How do you get a small helical protein to hold a surface that mixes greasy and aromatic side chains with lysines and arginines? It has to cover the nonpolar parts without stranding the charges. The target here is a bacterial MutL C-terminal dimerisation domain-containing protein.

Target sequence: MVNEKFIDAVDRAKLYVSKLASQKNDYSDSIDVNKIWQLNNAYIVSPVKSGIVIIDQKLAHQRILYERAINMLQNSSSSLPLSQTILFPVELKFSSHDYSNLLDALPFLNRIGFDLIKNETDSVVLESIPTDMLRGNEAKIISKILINFMSLLKNNMSKEKAIALSFSKHACIKHGDSLDNNEMVEIVNRLFGTKDPFICPQGRPSIIRIPINEIKAKF

Starting binder: MSWAERVRYFKDLFIELNRREGDEEYARQLEESGIEAYLIFLLDEEERAALEAIIEDLEEVYDDLQ

Predicted structure:
Amino acid sequence: MVNEKFIDAVDRAKLYVSKLASQKNDYSDSIDVNKIWQLNNAYIVSPVKSGIVIIDQKLAHQRILYERAINMLQNSSSSLPLSQTILFPVELKFSSHDYSNLLDALPFLNRIGFDLIKNETDSVVLESIPTDMLRGNEAKIISKILINFMSLLKNNMSKEKAIALSFSKHACIKHGDSLDNNEMVEIVNRLFGTKDPFICPQGRPSIIRIPINEIKAKF
Amino acid sequence: MSWAERVRYFKDLFIELNRREGDEEYARQLEESGIEAYLIFLLDEEERAALEAIIEDLEEVYDDLQ
């Protein structure tokens, strides 16, 4: 029983959403990379036309890494190098239980930029890591990824999604990490190149806004 | 009901009504969009009020279909 009232209500809702989608796209155009700064080694702050935008650097980087990993896992033609070579390859040793879990994850880890090569008993050699992963603590990060990956599989998550979530959570920059201007600009540019810049993969907001009228109301 | 719950309710209702209108492609695009997070976290007071009015209009026409 679709009538004119039904169509008009749906059309008004479509118009509303269309307006907001246009405003959503304006955020990337409104951020002036010459006016951004880091707050508390945790947040990237920018003035915008309608107030202040605050980007959580950890949650933003999780979104960036997540979508990059999903793209690498779903697009085999992009298997060429999104990795950085480690000058001195690192041997990573695991318990037999953890090694079995590593073998289950290994094809996916290789696809997202970890060059892990099977070695002797219960070990692998790490020769490369993804380009946007910081060097240092690779063994600890890979171990955390494996634990989180196996936990997510128990919840009937696909292997691709589970590895992308685990990677993004554990390989991202953290609160407390100092960022220079180039690093902040890179985060902002890459975040707004993602399909969903406003939410991290775990469902928390990566970006918030303080409207100018809320600021005015404080004085 | 929290604002996040209200937005998810809107999304579900709006998807359903688009399917009943026969616009399956728009419904699919809505499910795959990032608009839910934008609506939850980035609206100002006037935009939230406008969304609430939209929800009430959609509820009325949905109830008329029952």
């Amino acid at each position: 029983m679709v009538n004119e009232k039904f169509i008009d209500a749906v059309d008004r809702a479509k118009l509303y959403v269309s307006k907001l989608a246009s405003q959503k796209n304006d955020y990337s155009d409104s951020i002036d990379v010459n006016k951004i700064w880091q707050l508390n080694n945790a947040y990237i702050v920018s003035p915008v036309k309608s107030g202040i935008v605050i980007i959580d650097q950890k949650l933003a980087h999780q979104r960036i890494l997540y979508e990059r990993a999903i793209n690498m896992l779903q697009n085999s033609s992009s298997s060429l190098p999104l990795s950085q070579t480690i000058l001195f390859p690192v041997e990573l040793k695991f318990s037999s239980h953890d090694y079995s879990n590593l073998l289950d994850a290994l094809p996916f880890l290789n696809r997202i930029g970890f060059d892990l090569i099977k070695n002797e008993t219960d070990s692998v050699v790490l020769e490369s890591i993804p380009t946007d992963m910081l060097r240092g603590n690779e063994a600890k990060i890979i171990s955390k990824i494996l634990i989180n990956f196996m936990s997510l599989l128990k919840n009937n998550m696909s292997k691709e999604k589970a590895i992308a979530l685990s990677f993004s959570k554990h390989a991202c920059i953290k609160h407390g990490d100092s960022l220079d201007n180039n690093e902040m600009v890179e985060i902002v540019n890459r975040l707004f190149g993602t399909k969903d810049p406003f939410i991290c993969p775990q469902g928390r907001p990566s970006i918030i806004r303080i409207p100018i009228n809320e600021i005015k109301a404080k004085f | 009901m929290s604002w996040a719950e209200r937005v998810r309710y809107f999304k579900d209702l709006f998807i359903e009504l688009n399917r009943r209108e026969g616009d399956e492609e728009y419904a699919r695009q809505l499910e795959e969009s990032g608009i839910e997070a934008y609506l939850i976290f980035l609206l100002d007071e006037e935009e939230r009020a406008a969304l609430e009015a939209i929800i009430e209009d959609l509820e009325e026409v949905y109830d008329d279909l029952q």

All the structures and binding outcomes below are computed, not measured. Each mutant is built on the best design so far, the baseline. Swaps are always in the binder, and the residues they touch are the target's.

The first mutant combines D23H, D64E and L65I. Asp23 and Asp64 form salt bridges with the target's Lys14 and Lys5, while Leu65 rests on Met1 and Phe6. So here's the deal: it is predicted to bind worse. The model cannot place it reliably. Losing Asp23's charge may matter, but the three swaps can't be separated.

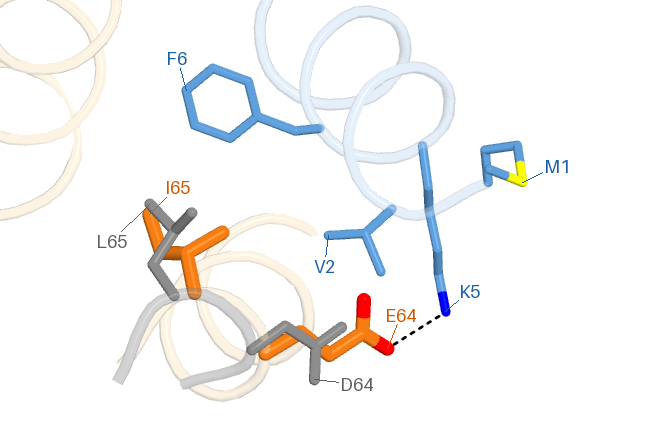
L65I and D64E near the target's Met1, Lys5 and Phe6, with old side chains gray, new ones orange and target residues blue. The close-ups each come from a single predicted structure, whose polar contacts are dashed; the text goes by what most predictions agree on, which may be fewer bonds.

E21R reverses a charge in the first helix, where Glu21 touches the target's Phe6 and pairs with Lys14 but sits near the acidic Asp11. The predicted grip stays about as it was. Arginine pairs with Asp11, adds Val10 and hydrogen-bonds to Ile7's backbone, yet now lies near Lys14. It seems to trade one attraction and repulsion for another.

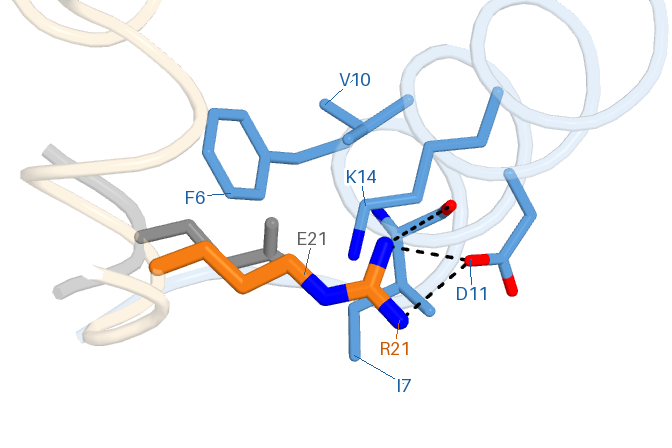
E21R among the target's Phe6, Ile7, Val10, Asp11 and Lys14.

L39M changes a third-helix leucine that only grazes the target's Tyr16 and Leu20. This mutant is a stronger predicted binder and becomes the baseline. Met39 settles against Leu20, and the binder's Ile35 picks up Ala21 and Lys24. The longer, unbranched chain probably reaches a surface that leucine can't.

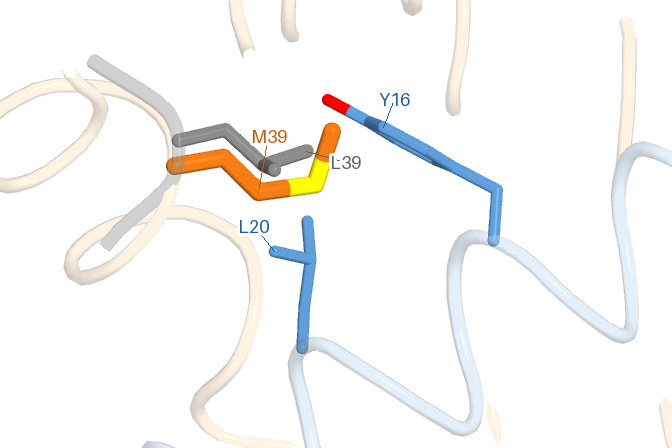
L39M beside the target's Tyr16 and Leu20.

E21A and V61A shrink the same glutamate and a fourth-helix valine lying on the target's Lys5, Phe6 and Ala9. Here the prediction is worse binding. Both alanines touch only Phe6, and the binder's Asn18 and Glu60 lose their links to Lys14 and Lys5. The combined loss of packing and polar contacts is a plausible cause.

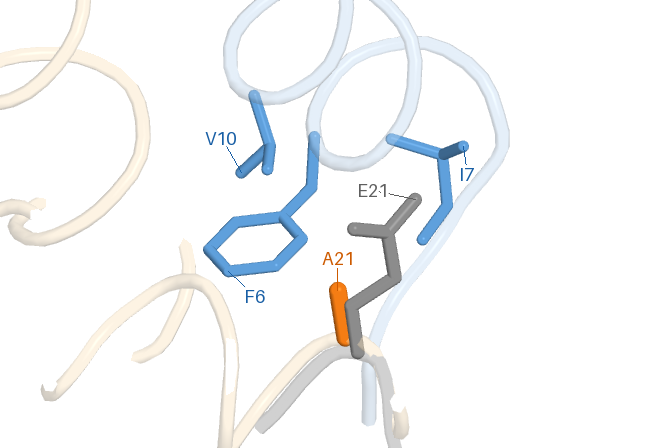
E21A near the target's Phe6, Ile7 and Val10, with the old binder laid onto the new pose.

F14L removes a first-helix ring lying across the target's Ala13, Lys14 and Val17. The modelled grip hardly changes, so the baseline stays. Leucine keeps only Ala13, but the binder's Asn18 and Met39 pack against Lys14 and Val17, which may compensate.

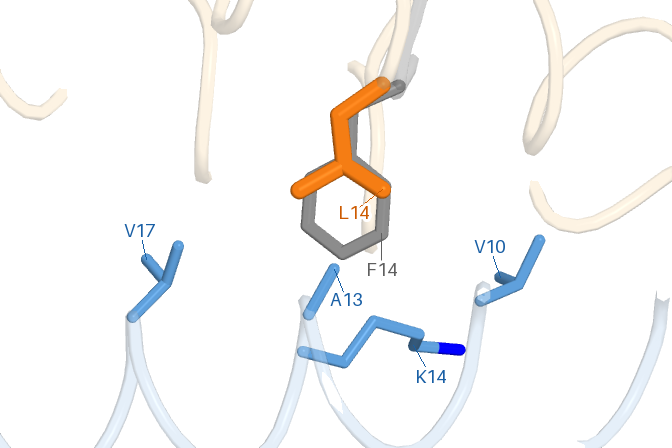
F14L facing the target's Val10, Ala13, Lys14 and Val17.

Next come Y38F, L42M and V61T. In the third helix, Tyr38 sits among the target's Leu20, Gln23, Lys24, Tyr27 and Phe198, while Leu42 touches Tyr27, Phe198, Ile207 and Ile208 and hydrogen-bonds through its backbone to Arg209. Val61 still covers Lys5, Phe6 and Ala9.

The trio is a stronger binder in the model, and all three swaps carry forward. Phe38 keeps its partners except Tyr27, Met42 trades Ile208 for packing on Arg209, and Thr61 keeps just Phe6. Shedding a hydroxyl and gaining a flexible chain could suit this largely nonpolar patch, but no swap can be credited alone.

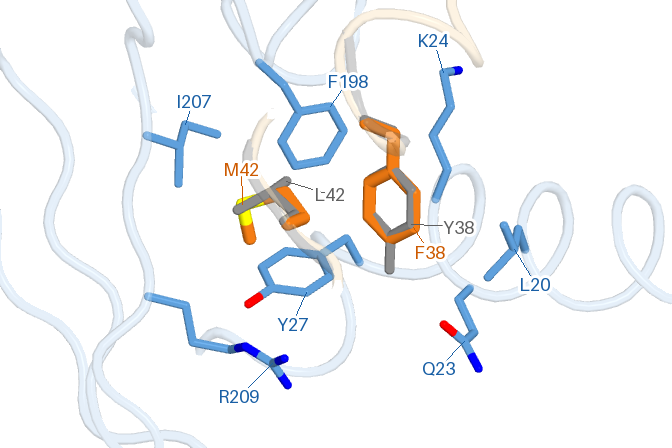
Y38F and L42M against the target's Leu20, Tyr27, Phe198, Ile207 and Arg209.

Y26E and F38S replace two rings: the second helix's Tyr26, which leans on the target's Lys14, and the newly installed Phe38. This one is predicted to bind far worse. No dependable pose emerges, presumably because these polar replacements cover much less nonpolar surface.

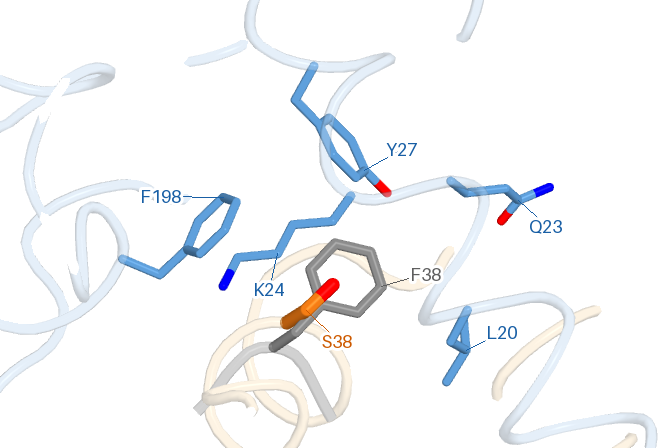
F38S amid the target's Leu20, Gln23, Lys24, Tyr27 and Phe198.

E60A removes a fourth-helix acid that pairs with the target's Lys5. The computed grip is essentially unchanged, and the swap isn't kept. Alanine makes no lasting contact, which suggests that this salt bridge contributes little.

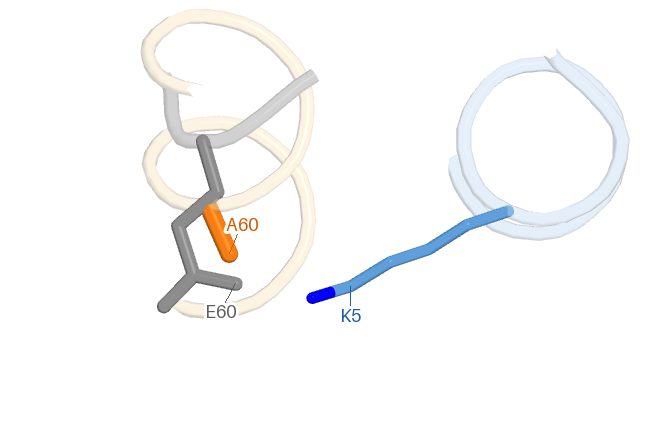
E60A near the target's Lys5.

E21V and S33E alter Glu21, now touching only the target's Phe6, and Ser33, whose backbone hydrogen-bonds to Lys24. The pair makes a far weaker predicted binder. With no trustworthy pose, contacts can't explain why, though valine is a poor helix former and glutamate is bulkier than serine.

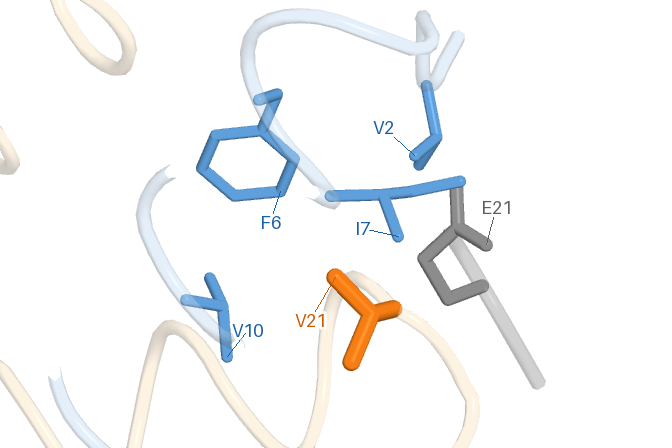
E21V near the target's Val2, Phe6, Ile7 and Val10.

F38W enlarges the ring that sits against the target's Leu20, Gln23, Lys24 and Phe198. On its own, it is predicted to bind far worse. Tryptophan gains Tyr27 but leaves Leu20, and the binder's Ile35 loses Lys24. Those modest shifts don't fully explain the drop; my guess is that the indole fits awkwardly.

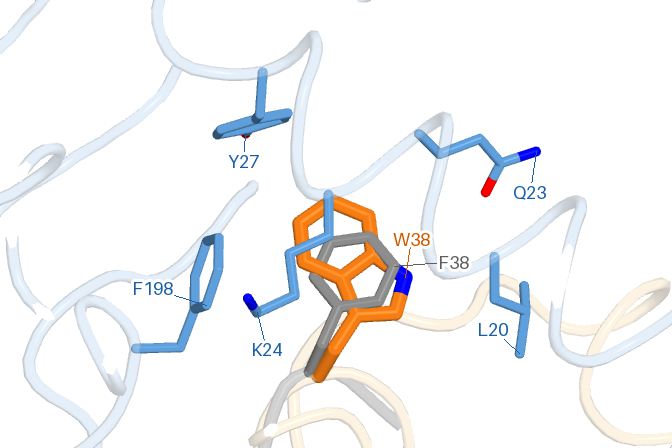
F38W among the target's Leu20, Gln23, Lys24, Tyr27 and Phe198.

F14M and L65F change Phe14, on the target's Ala13, Lys14 and Val17, and Leu65, in the binder's tail against Phe6. The predicted grip tightens, making this the baseline. Met14 keeps Ala13 and Lys14, and Phe65 stays on Phe6. Elsewhere, the binder's Phe10 reaches Ala13, Thr61 reaches Lys5 and Asp44 pairs with Arg209. Ring-to-ring packing or a slight reseating could be responsible.

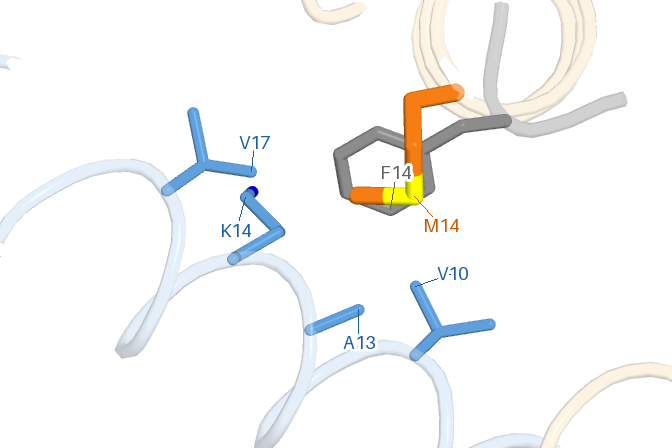
F14M facing the target's Val10, Ala13, Lys14 and Val17.

M14D, A37L and F38H arrive together. Met14 lies on the target's Ala13 and Lys14, Ala37 on Phe198 and Ile199, and Phe38, in this baseline, on Gln23, Lys24, Tyr27 and Phe198. The result is a far weaker binder in the model, with no convincing placement. Polar groups at two packing positions could be at fault, as could crowding by Leu37.

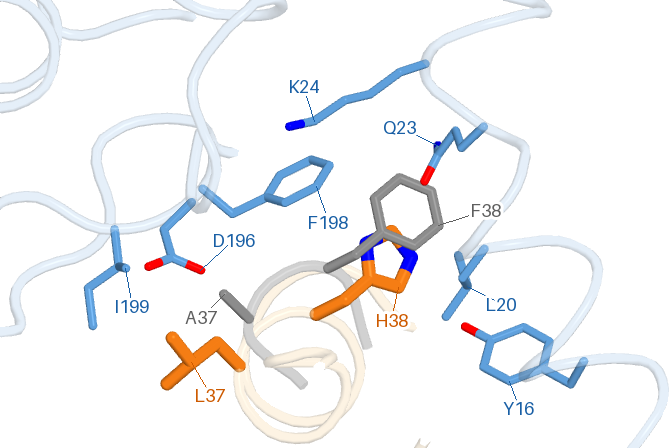
F38H and A37L near the target's Leu20, Lys24, Phe198 and Ile199.

M42L restores the original leucine where Met42 spans the target's Tyr27, Phe198, Ile207 and Arg209, while D57V removes an acid paired with Arg12. So how does it do? Predicted binding is far worse. Leu42 keeps the backbone hydrogen bond but stops packing on Ile207 and Arg209, and Val57 merely brushes Ala9. Shorter reach, the lost salt bridge or both may be to blame.

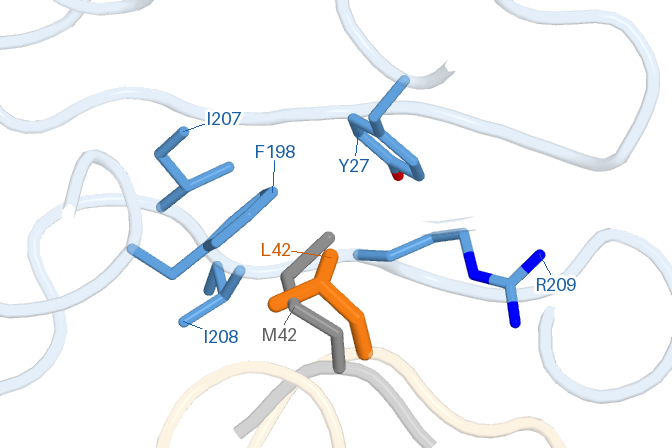
M42L beside the target's Tyr27, Phe198, Ile207 and Arg209.

F38W, M42V and Y62R change both third-helix residues that share the target's Tyr27 and Phe198, plus a tail tyrosine on Phe6. The modelled grip loosens drastically. Arg62 still touches Phe6, but Trp38 loses Phe198, Val42 hardly reaches Arg209, and the binder's Asp44 loses its salt bridge. Valine looks too short, though tryptophan alone is already costly.

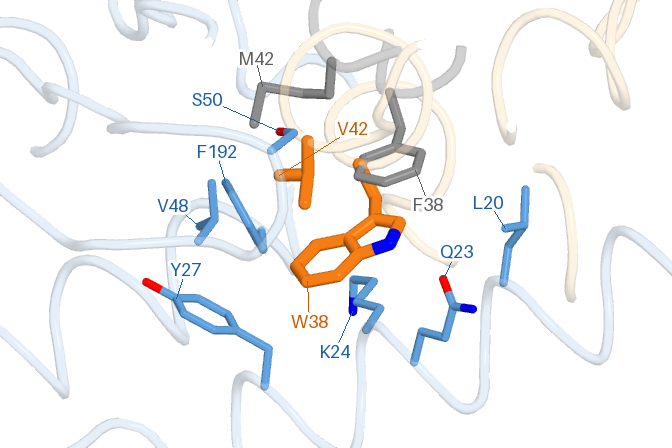
F38W and M42V with the target's Leu20, Gln23, Lys24 and Tyr27.

Another mutant joins F38W, at the same aromatic patch, with L43F and L58D. Leu43, in a loop, touches the target's Leu20, and Leu58 covers Ala9 and Val10. It is a far weaker predicted binder, and its position is unresolved. Beyond the tryptophan, putting a charge against nonpolar residues probably hurts.

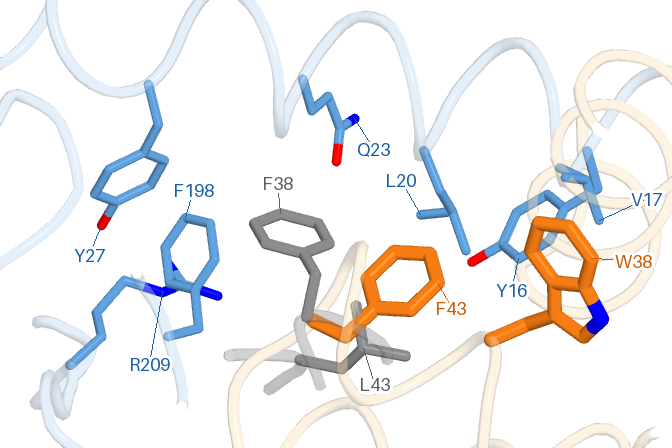
F38W and L43F near the target's Leu20, Tyr27 and Phe198, with the mutant laid onto the earlier design's pose.

E47A trims a fourth-helix glutamate that pairs with the target's Arg209 and makes a backbone hydrogen bond to Tyr16. This single swap is predicted to bind far worse, leaving no reliable pose. Alanine could still make a backbone bond, so the missing carboxylate is the likely cause. Compare E60A: salt bridges need not be equally valuable.

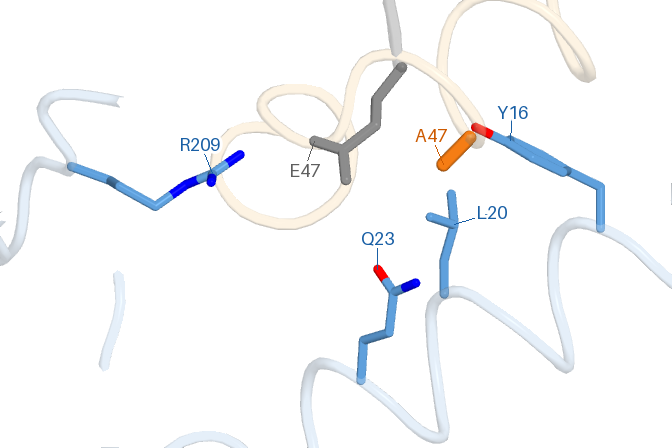
E47A near the target's Tyr16 and Arg209, with the mutant laid onto the earlier design's pose.

Y26H and L58A shrink the side chains on the target's Lys14 and on Ala9 and Val10, respectively. The computed grip slackens greatly. His26 has no persistent partner, Ala58 just skims Ala9, and the binder's Asn18 and Ile35 let go of Lys14 and Lys24. A new backbone bond from its Gly34 to Asp196 apparently can't offset those losses.

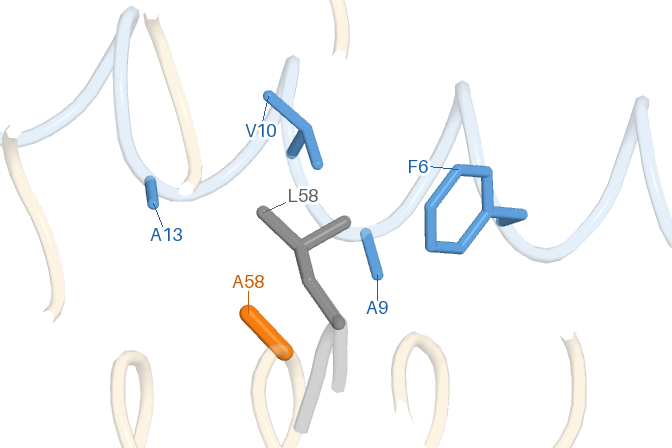
L58A opposite the target's Phe6, Ala9, Val10 and Ala13.

F38W and L51Q alter the ring on the target's Gln23, Lys24, Tyr27 and Phe198 and a leucine resting on Tyr16. This mutant is a weaker predicted binder. Trp38 keeps those partners and Gln51 adds a hydrogen bond to Tyr16, but the binder's Glu47 and Ala50 lose their contacts with that tyrosine. The new bond may simply displace existing ones, and the tryptophan remains suspect.

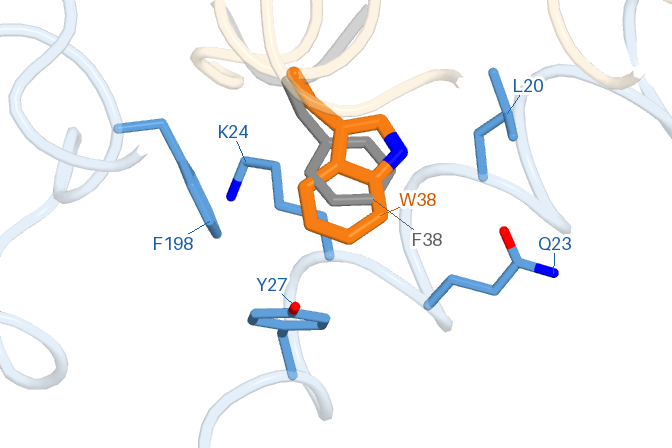
F38W against the target's Leu20, Gln23, Lys24, Tyr27 and Phe198.

The best design overall carries F14M, Y38F, L39M, L42M, V61T and L65F. It is predicted to bind far better than the start, with a confidently modelled interface.

Final binder: MSWAERVRYFKDLMIELNRREGDEEYARQLEESGIEAFMIFMLDEEERAALEAIIEDLEETYDDFQ

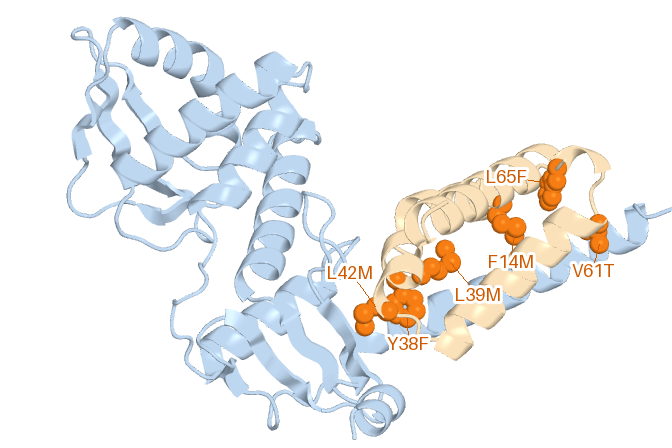
The final complex, with the target pale blue, the binder pale orange and side chains that differ from the start as orange spheres.

So what does this target want? The predictions favor phenylalanine at binder position 38 and methionine at 42, against the target's Tyr27 and Phe198, plus methionine at 39 on Leu20 and glutamate at 47 facing Arg209. Along the target's Phe6-to-Val17 stretch, they favor nonpolar cover from the binder's Met14, Leu51, Leu58 and Phe65, with Tyr26 on Lys14 and Asp57 on Arg12. Of these preferences, only those at 38, 39 and 47 have support from single swaps.

Binder position 21 tolerates arginine, 14 tolerates leucine, and 60 can lose its charge. The predictions argue most clearly against tryptophan at 38 and against removing the acid at 47. More tentatively, they disfavor shortening the side chains at 42 and 58 or putting polar groups at 14, 38 and 58.